# Reading a minibinder's interface with a patatin family protein

The starting design is a 63-residue minibinder with three helices, modelled against a patatin family protein. Nothing here is measured experimentally: structures and binding effects alike are computational predictions.

Target sequence: MDRVSLVLEGGGMRAVYTAGVLEALMKHEIEIPHVIGVSAGACNGSSYVSKQIERNKKVNIDYIDRPEYLSFKNLVKTRSIFGWDFIFNTLPNELEPFDFDTFNRSEQTFTIVTTKLDTGEPFYFDKNLPKDDLLTVLKASSSIPLLAPPVVYKEQTYFDGGVADPIPVERSLAEGHKKHLIVLTQNAGYQKTPMRFTRFARWSFRNHPAFLKTMLTRYQRYNQSLKKVEEMEANGEAFVIRPKMPVRVSRLEKNKNRLEALYNEGVKDMESDLNKVEKWLAQ

Starting binder: MDKSTKKFIINMLAAVKAGKSLEEKPKMIEKFNKSKGVKDPSGFDYVDKLYVKVYDKFIDDVT

In silico complex, binder last:
């Protein structure tokens, strides 16, 4: 198992599916030694590494009705559609405490994917970070261009990792892993299309041409990564967990019942594949 | 999405990025809501529902 990775795509609120998959892994004591996460996938992955049963469900669903969590008003008032202070300060320090000690003592590796503003290139943080820096790096991985401000960390500026490396399978291969358990937040057959609002994006990032290029070509990289995932699955290198039923949850979903249904689907899908995954892991 | 709605969404994102005042942005929302016949023009209900439909695809495009 020491060459097995867990690769977690983002997807905004659709990542409650991933939260359900991770919950099932924890309940069945399946501990994948190397975790790589993007955006909401990194946030969910952090509680998997800290071994906190039910925390992802609580953080993603139980507080969705709070006005501070997710709203257009947040965007207008704070420049971020997600309430970053609530999500990356109040929740992990007060309401649903994150277990930093267990996280740091875990033998699992954890890679958080970001995108550098000045180069448009991916940057990969590992979990060897000061306590307060982890939450900042998770915020950086989750800061959606044009819907959240960039995050400055140690004099570098970052946006969401999904811009440069939305499904980080090539990074997993480069780290030397032989088996990849991949959790996606899109149905099979999904393909990304070229970016819309390109004139506004070009204006917004006119002083960052490398980052702009990365944004405009992201759909090609996403589809290339999906093709790679399919090849790896056919060759037995990857096991893919993804929604089997049409996803009825938006990336900005606030309906608690829909979020709970998608979470429960993630639990069910992982449990349905449990014997296959355990057999695949043993091969 | 109609032209006026697309224009409002872009202008609001630009206003947010430019750091326009907390008084100016609510006025933009109220003007847009009035143009759409919204019952409570100063409220956020209409624009909240609108951004779920529009920004879901936008989020998909950029992350």
């Amino acid at each position: 198992m020491d060459r097995v990775s867990l690769v977690l795509e983002g997807g905004g609120m659709r990542a409650v599916y991933t939260a359900g998959v991770l919950e099932a892994l924890m309940k069945h004591e399946i501990e994948i030694p190397h975790v790589i996460g993007v955006s909401a996938g990194a946030c969910n992955g952090s509680s998997y590494v800290s071994k906190q049963i039910e925390r992802n469900k609580k953080v993603n669903i139980d507080y969705i009705d709070r006005p501070e969590y997710l709203s257009f008003k947040n965007l207008v008032k704070t420049r971020s559609i997600f309430g970053w202070d609530f999500i990356f300060n109040t929740l992990p320090n007060e309401l649903e405490p994150f277990d930093f000690d267990t996280f740091n003592r875990s033998e699992q590796t954890f890679t958080i994917v970001t995108t550098k503003l000045d180069t448009g290139e991916p940057f990969y943080f590992d979990k060897n970070l000061p306590k307060d820096d982890l939450l900042t790096v998770l915020k950086a991985s989750s800061s959606i261009p044009l819907l959240a401000p960039p995050v400055v960390y140690k004099e570098q500026t970052y946006f969401d990792g999904g811009v440069a490396d939305p499904i980080p399978v090539e990074r997993s291969l480069a780290e030397g892993h032989k088996k990849h358990l991949i959790v996606l937040t899109q149905n099979a057959g999904y393909q990304k299309t070229p970016m819309r609002f390109t004139r506004f994006a070009r204006w917004s990032f006119r002083n960052h041409p490398a980052f702009l290029k990365t944004m405009l070509t992201r759909y090609q990289r996403y589809n290339q990564s999906l093709k790679k995932v399919e090849e790896m699955e056919a060759n037995g290198e990857a096991f893919v967990i993804r929604p089997k039923m049409p996803v009825r949850v938006s990336r900005l979903e606030k309906n608690k019942n829909r979020l709970e249904a998608l979470y429960n689907e993630g639990v069910k899908d992982m449990e349905s594949d449990l014997n296959k995954v355990e057999k695949w892991l043993a091969q | 999405m109609d032209k006026s709605t697309k224009k409002f969404i872009i202008n609001m994102l630009a206003a947010v990025k430019a750091g326009k005042s907390l008084e100016e942005k609510p006025k933009m929302i109220e003007k847009f809501n009035k143009s759409k016949g919204v019952k409570d023009p100063s409220g956020f209900d209409y624009v909240d529902k609108l951004y779920v439909k529009v920004y879901d695809k936008f989020i998909d495009d950029v992350t």

Helix 1 of the binder lies against target F72, L75, F197 and F200, while helix 2 touches target F72 and V76. Helix 3 runs from target F72 past I144, L146 and L147, and its aspartates pair with target K192, R196 and R251. Each mutant is built on the running best and compared with it.

## Helices 1 and 3 against the target

Problem: How does the I10R, I29E, D56R mutant stack up against the starting design on predicted binding?

Solution: Behind it, so the start remains the running best. The mutant cannot be placed reliably, leaving its contacts unknown. Originally, I10 touches target F197 and F200, I29 touches target F72, and D56 pairs with target R251. Charging two hydrophobic contacts and reversing a salt bridge could each contribute.

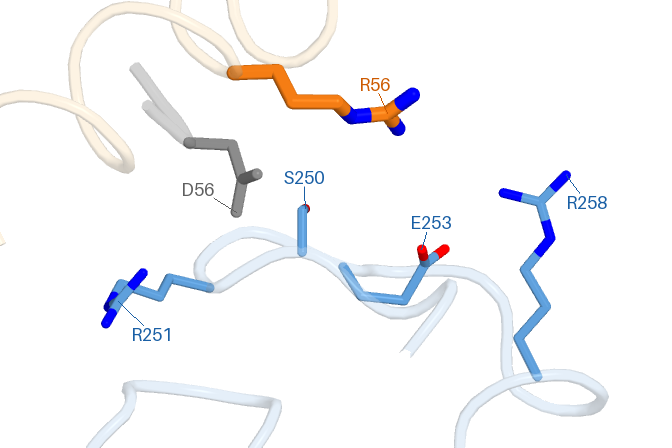
D56R near target S250, R251 and E253, with the old side chain gray, the new one orange and target residues blue. In every panel, a dashed line is a polar contact in that particular model; the text follows the consensus of the predictions, so the two can differ.

Problem: If I10F and Y55D go into the binder, is the modelled complex more or less stable?

Solution: Less stable, and both are dropped. The mutant's placement is uncertain, but the original Y55 nestles among target F72, L75, I81, L147 and L252. A short, charged aspartate probably suits that oily setting poorly, though I10F may share the blame.

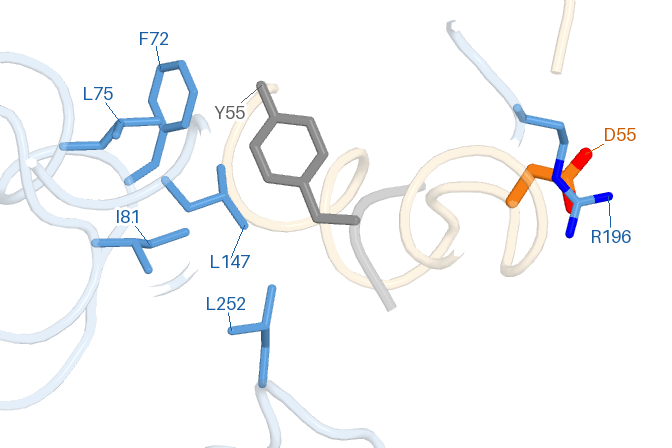
Y55D, overlaid on the earlier design's pose, with target F72, L75, I81, L147 and L252.

Problem: Which direction does predicted binding move with I10W?

Solution: Nowhere much, so I10 stays. Tryptophan meets the same target rings as isoleucine, F197 and F200, while binder K6 loses touch with target F197. The extra bulk brings no apparent benefit.

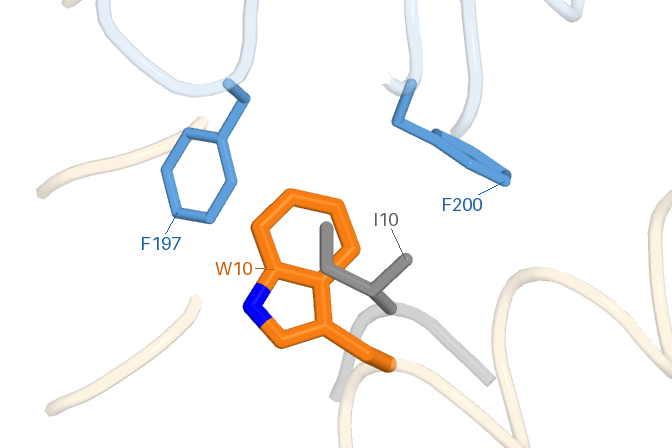
I10W beside target F197 and F200.

Problem: With F44Y and F58I, should we expect a stronger or weaker binder?

Solution: Far stronger in the prediction, making this the running best. Y44 keeps target F72 and K73 and adds V76. I58 meets target L146, L147 and F197, as phenylalanine does. Binder M12 gains target V76 and binder L13 gains target L75 and L147, although D56 stops packing against target S250. A smaller residue 58 may let helix 1 settle closer, but neither substitution is tested alone.

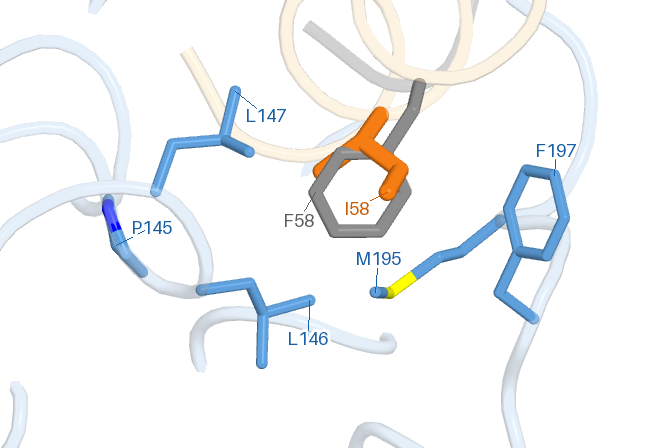
F58I among target L146, L147 and F197.

## Around target F72

Problem: If we make D48E, do we lose predicted affinity?

Solution: Yes, predicted affinity falls sharply, and the mutant is set aside. D48 hydrogen-bonds to the backbone of target F72, whereas E48 only rests against that residue. Binder F8 and M12 lose target F72, while binder S21 and L22 gain hydrogen bonds to target V76. In this background, the longer side chain seems to shift how the binder sits.

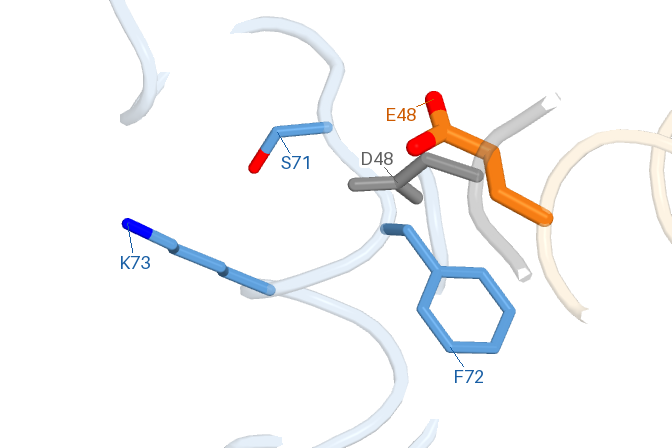
D48E beside target S71, F72 and K73.

Problem: How does I9F compare with the running best on computed binding?

Solution: It comes out ahead and is carried forward. Isoleucine only grazes target F72, while phenylalanine packs against it. Contact between the two aromatic rings plausibly explains the gain, even though binder Y44 loses target V76.

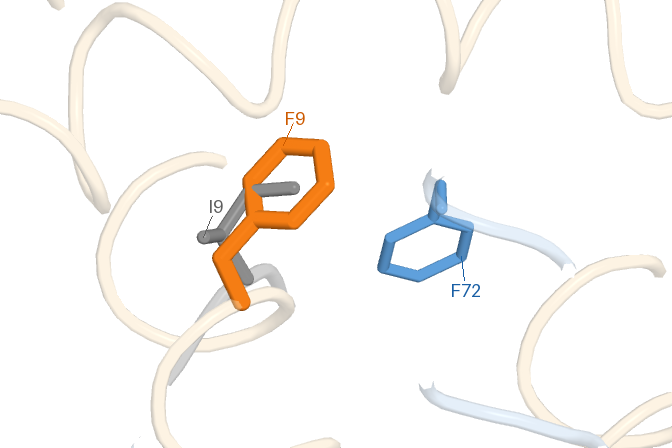
I9F next to target F72.

## The hydrophobic face of helix 3

Problem: Does I59V make the modelled complex more or less stable?

Solution: It is about equally stable, and I59 stays. Valine, one carbon smaller, keeps target I144, R251 and L252 but no longer reaches L147. That contact appears dispensable.

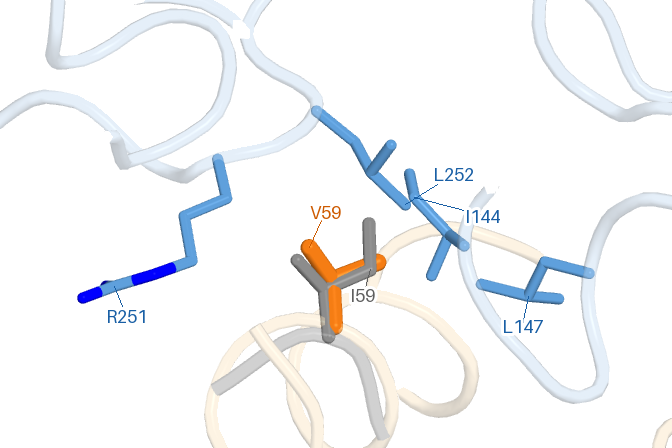
I59V with target I144, L147, R251 and L252.

Problem: Which way does computed binding go with Y51F?

Solution: It stays roughly flat, so Y51 remains. Phenylalanine keeps target S71, F72, I81 and L252 and adds L70. Elsewhere, binder D48 gains a salt bridge with target K254, without a clear overall benefit. The tyrosine hydroxyl seems to matter little here.

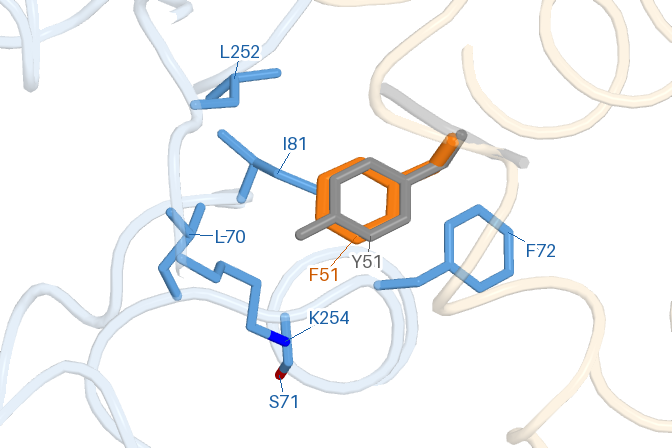
Y51F among target L70, S71, F72, I81 and L252.

Problem: Would you expect Y55F to give a stronger or weaker binder?

Solution: Neither; predicted binding is comparable, and Y55 is retained. Both rings touch target F72, L75, I81 and L147. Together with the setback for the mutant containing Y55D, this suggests that the ring's hydrophobic surface does the work.

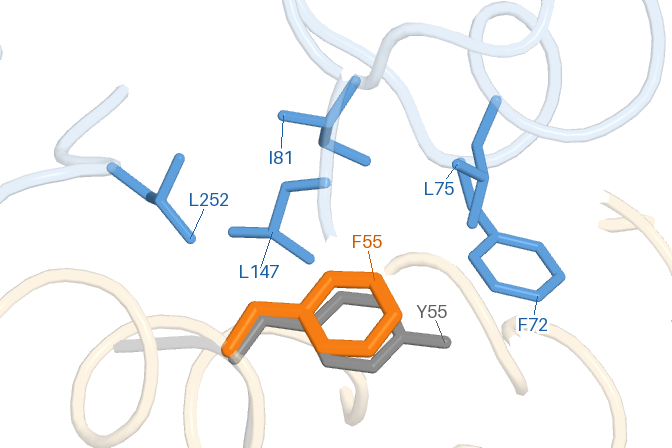
Y55F among target F72, L75, I81 and L147.

Problem: Do L13A and Y51K together cost predicted affinity?

Solution: Yes, a great deal, and neither is kept. L13 spans target L75, L147 and F200, whereas alanine makes no lasting contact. Of the tyrosine's partners, K51 retains only target F72, which binder F8 and F9 both lose. New contacts form around target K254, but apparently cannot replace the missing hydrophobic packing. The two substitutions' shares cannot be separated.

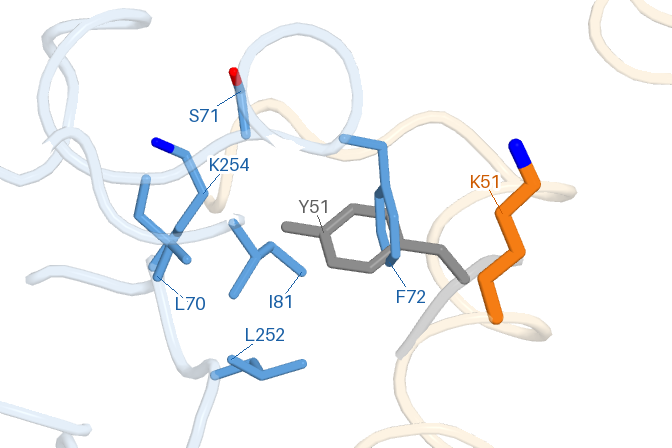
Y51K with target S71, F72, I81 and L252.

## The binder's tail and the interface edges

Problem: Where does the I10Y, T63A mutant stand against the running best on predicted binding?

Solution: Roughly level, so nothing is carried forward. Y10 keeps target F197 but loses F200. Like threonine, A63 touches target I144 and D160 and hydrogen-bonds through its own backbone to target R218. That bond needs no particular side chain, which may explain why alanine is tolerated.

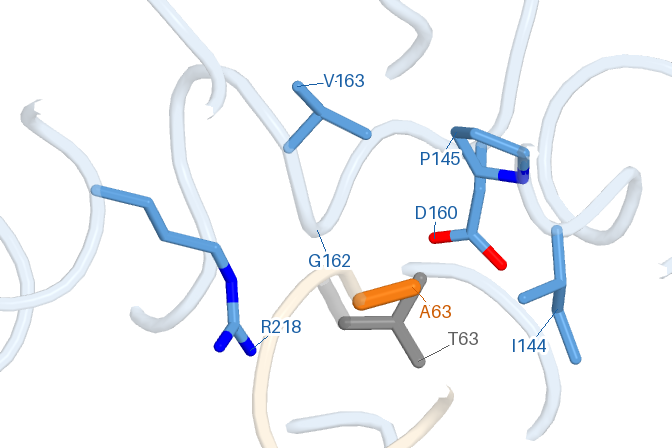
T63A near target I144, D160 and R218.

Problem: If K6V, L22D and D48E go in together, is the modelled complex more or less stable?

Solution: More stable, and all three join the running best. V6 keeps the lysine's contact with target F197, while D22 gives up the leucine's contact with target K77. D48 only brushes target F72 and K73 in the preceding design, but E48 hydrogen-bonds to both backbones and packs against target S71 and F72.

D48E alone fares badly in the earlier background, so its effect seems to depend on context. F9, V6 or D22 might help the glutamate find its position, but no single substitution can take the credit.

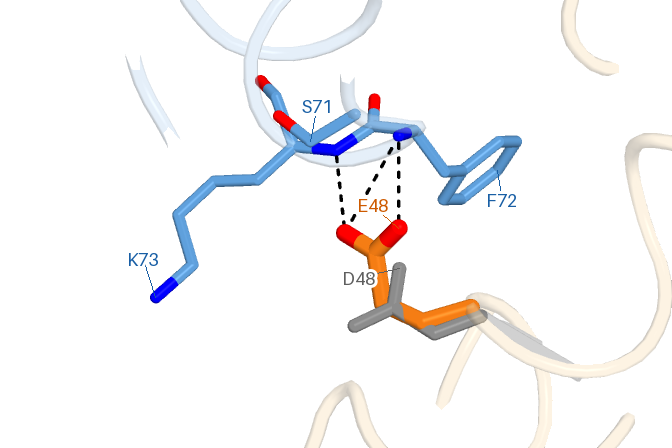
D48E alongside target S71, F72 and K73.

Problem: Which direction does predicted binding take with V52K and T63N?

Solution: Steeply downward, and both are dropped. K52 still touches target L252, as valine does, but brings a charge beside it. N63 hydrogen-bonds to target D160 and the G11 backbone, giving up the threonine's packing and its backbone bond to target R218. Binder F8 and M12 also lose target F72. Either substitution could be responsible.

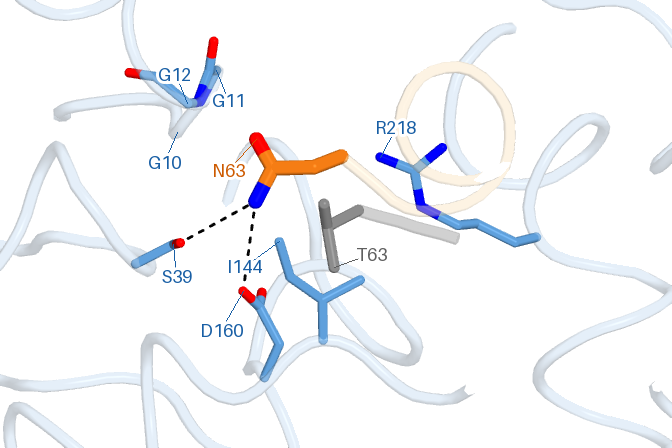
T63N with target G11, I144, D160 and R218.

Problem: With T63E, is the binder predicted to be stronger or weaker?

Solution: Weaker, so T63 stays. Glutamate keeps the threonine's contacts and adds hydrogen bonds to target S39 and the G11 backbone. However, it puts a negative charge close to target D160, and binder V62 loses its backbone bond to target R218. These costs probably outweigh the new bonds.

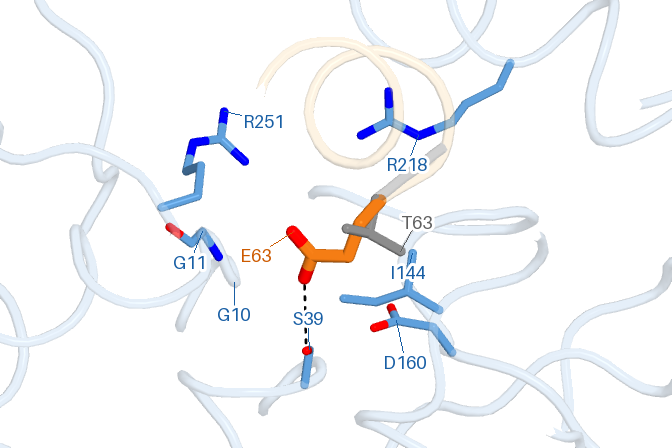
T63E near target G11, S39, D160 and R218.

Problem: If we make K17R, does computed affinity suffer?

Solution: No, it is about the same, and K17 stays. Arginine preserves the contacts with target W203 and S204, including the hydrogen bond to the S204 backbone, and also reaches target F205. Either long, positive side chain seems to serve.

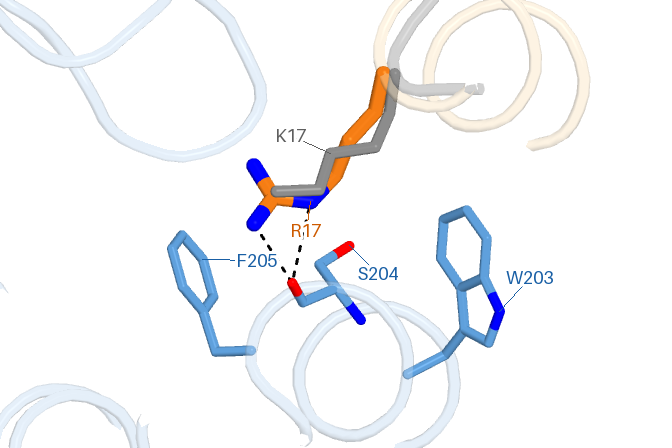
K17R beside target W203, S204 and F205.

## What this target wants from a binder

The best design overall carries K6V, I9F, L22D, F44Y, D48E and F58I. It is predicted to bind far better than the start, and its interface is modelled with confidence.

Final binder: MDKSTVKFFINMLAAVKAGKSDEEKPKMIEKFNKSKGVKDPSGYDYVEKLYVKVYDKIIDDVT

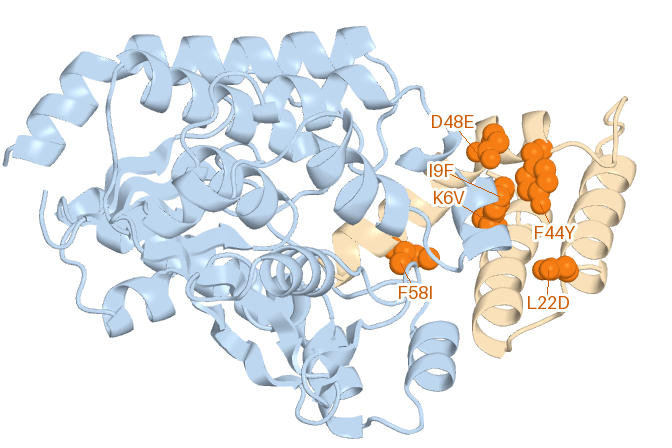
The final complex, with the target pale blue, the binder pale orange and side chains that differ from the start as orange spheres.

The predictions favor broad hydrophobic cover of target F72, supplied by binder F8, F9, M12, I29, Y44, V47, Y51 and Y55. Phenylalanine at binder position 9 is the one gain traced to a single substitution, while positions 51 and 55 accept either tyrosine or phenylalanine. Around target L147, F197 and F200, the favored design uses nonpolar I10, L13 and I58, with room for a larger ring at position 10. Y44 and I58 are supported as a pair, and V6, D22 and E48 only as a group.

On the polar side, the best model directs binder E48 at the backbone of target F72 and K73, and places acidic D56, D60 and D61 among target K192, R196 and R251. Binder position 17 accepts lysine or arginine. At position 63, the predictions favor a small, uncharged threonine or alanine whose backbone bonds to target R218.

They disfavor an acid beside target D160, as well as mutants that put charges at hydrophobic binder positions 10, 29, 51, 52 or 55, trim L13 or reverse the charge of D56. Apart from the acid near target D160, these warnings come from combined substitutions, so each individual cost remains an inference.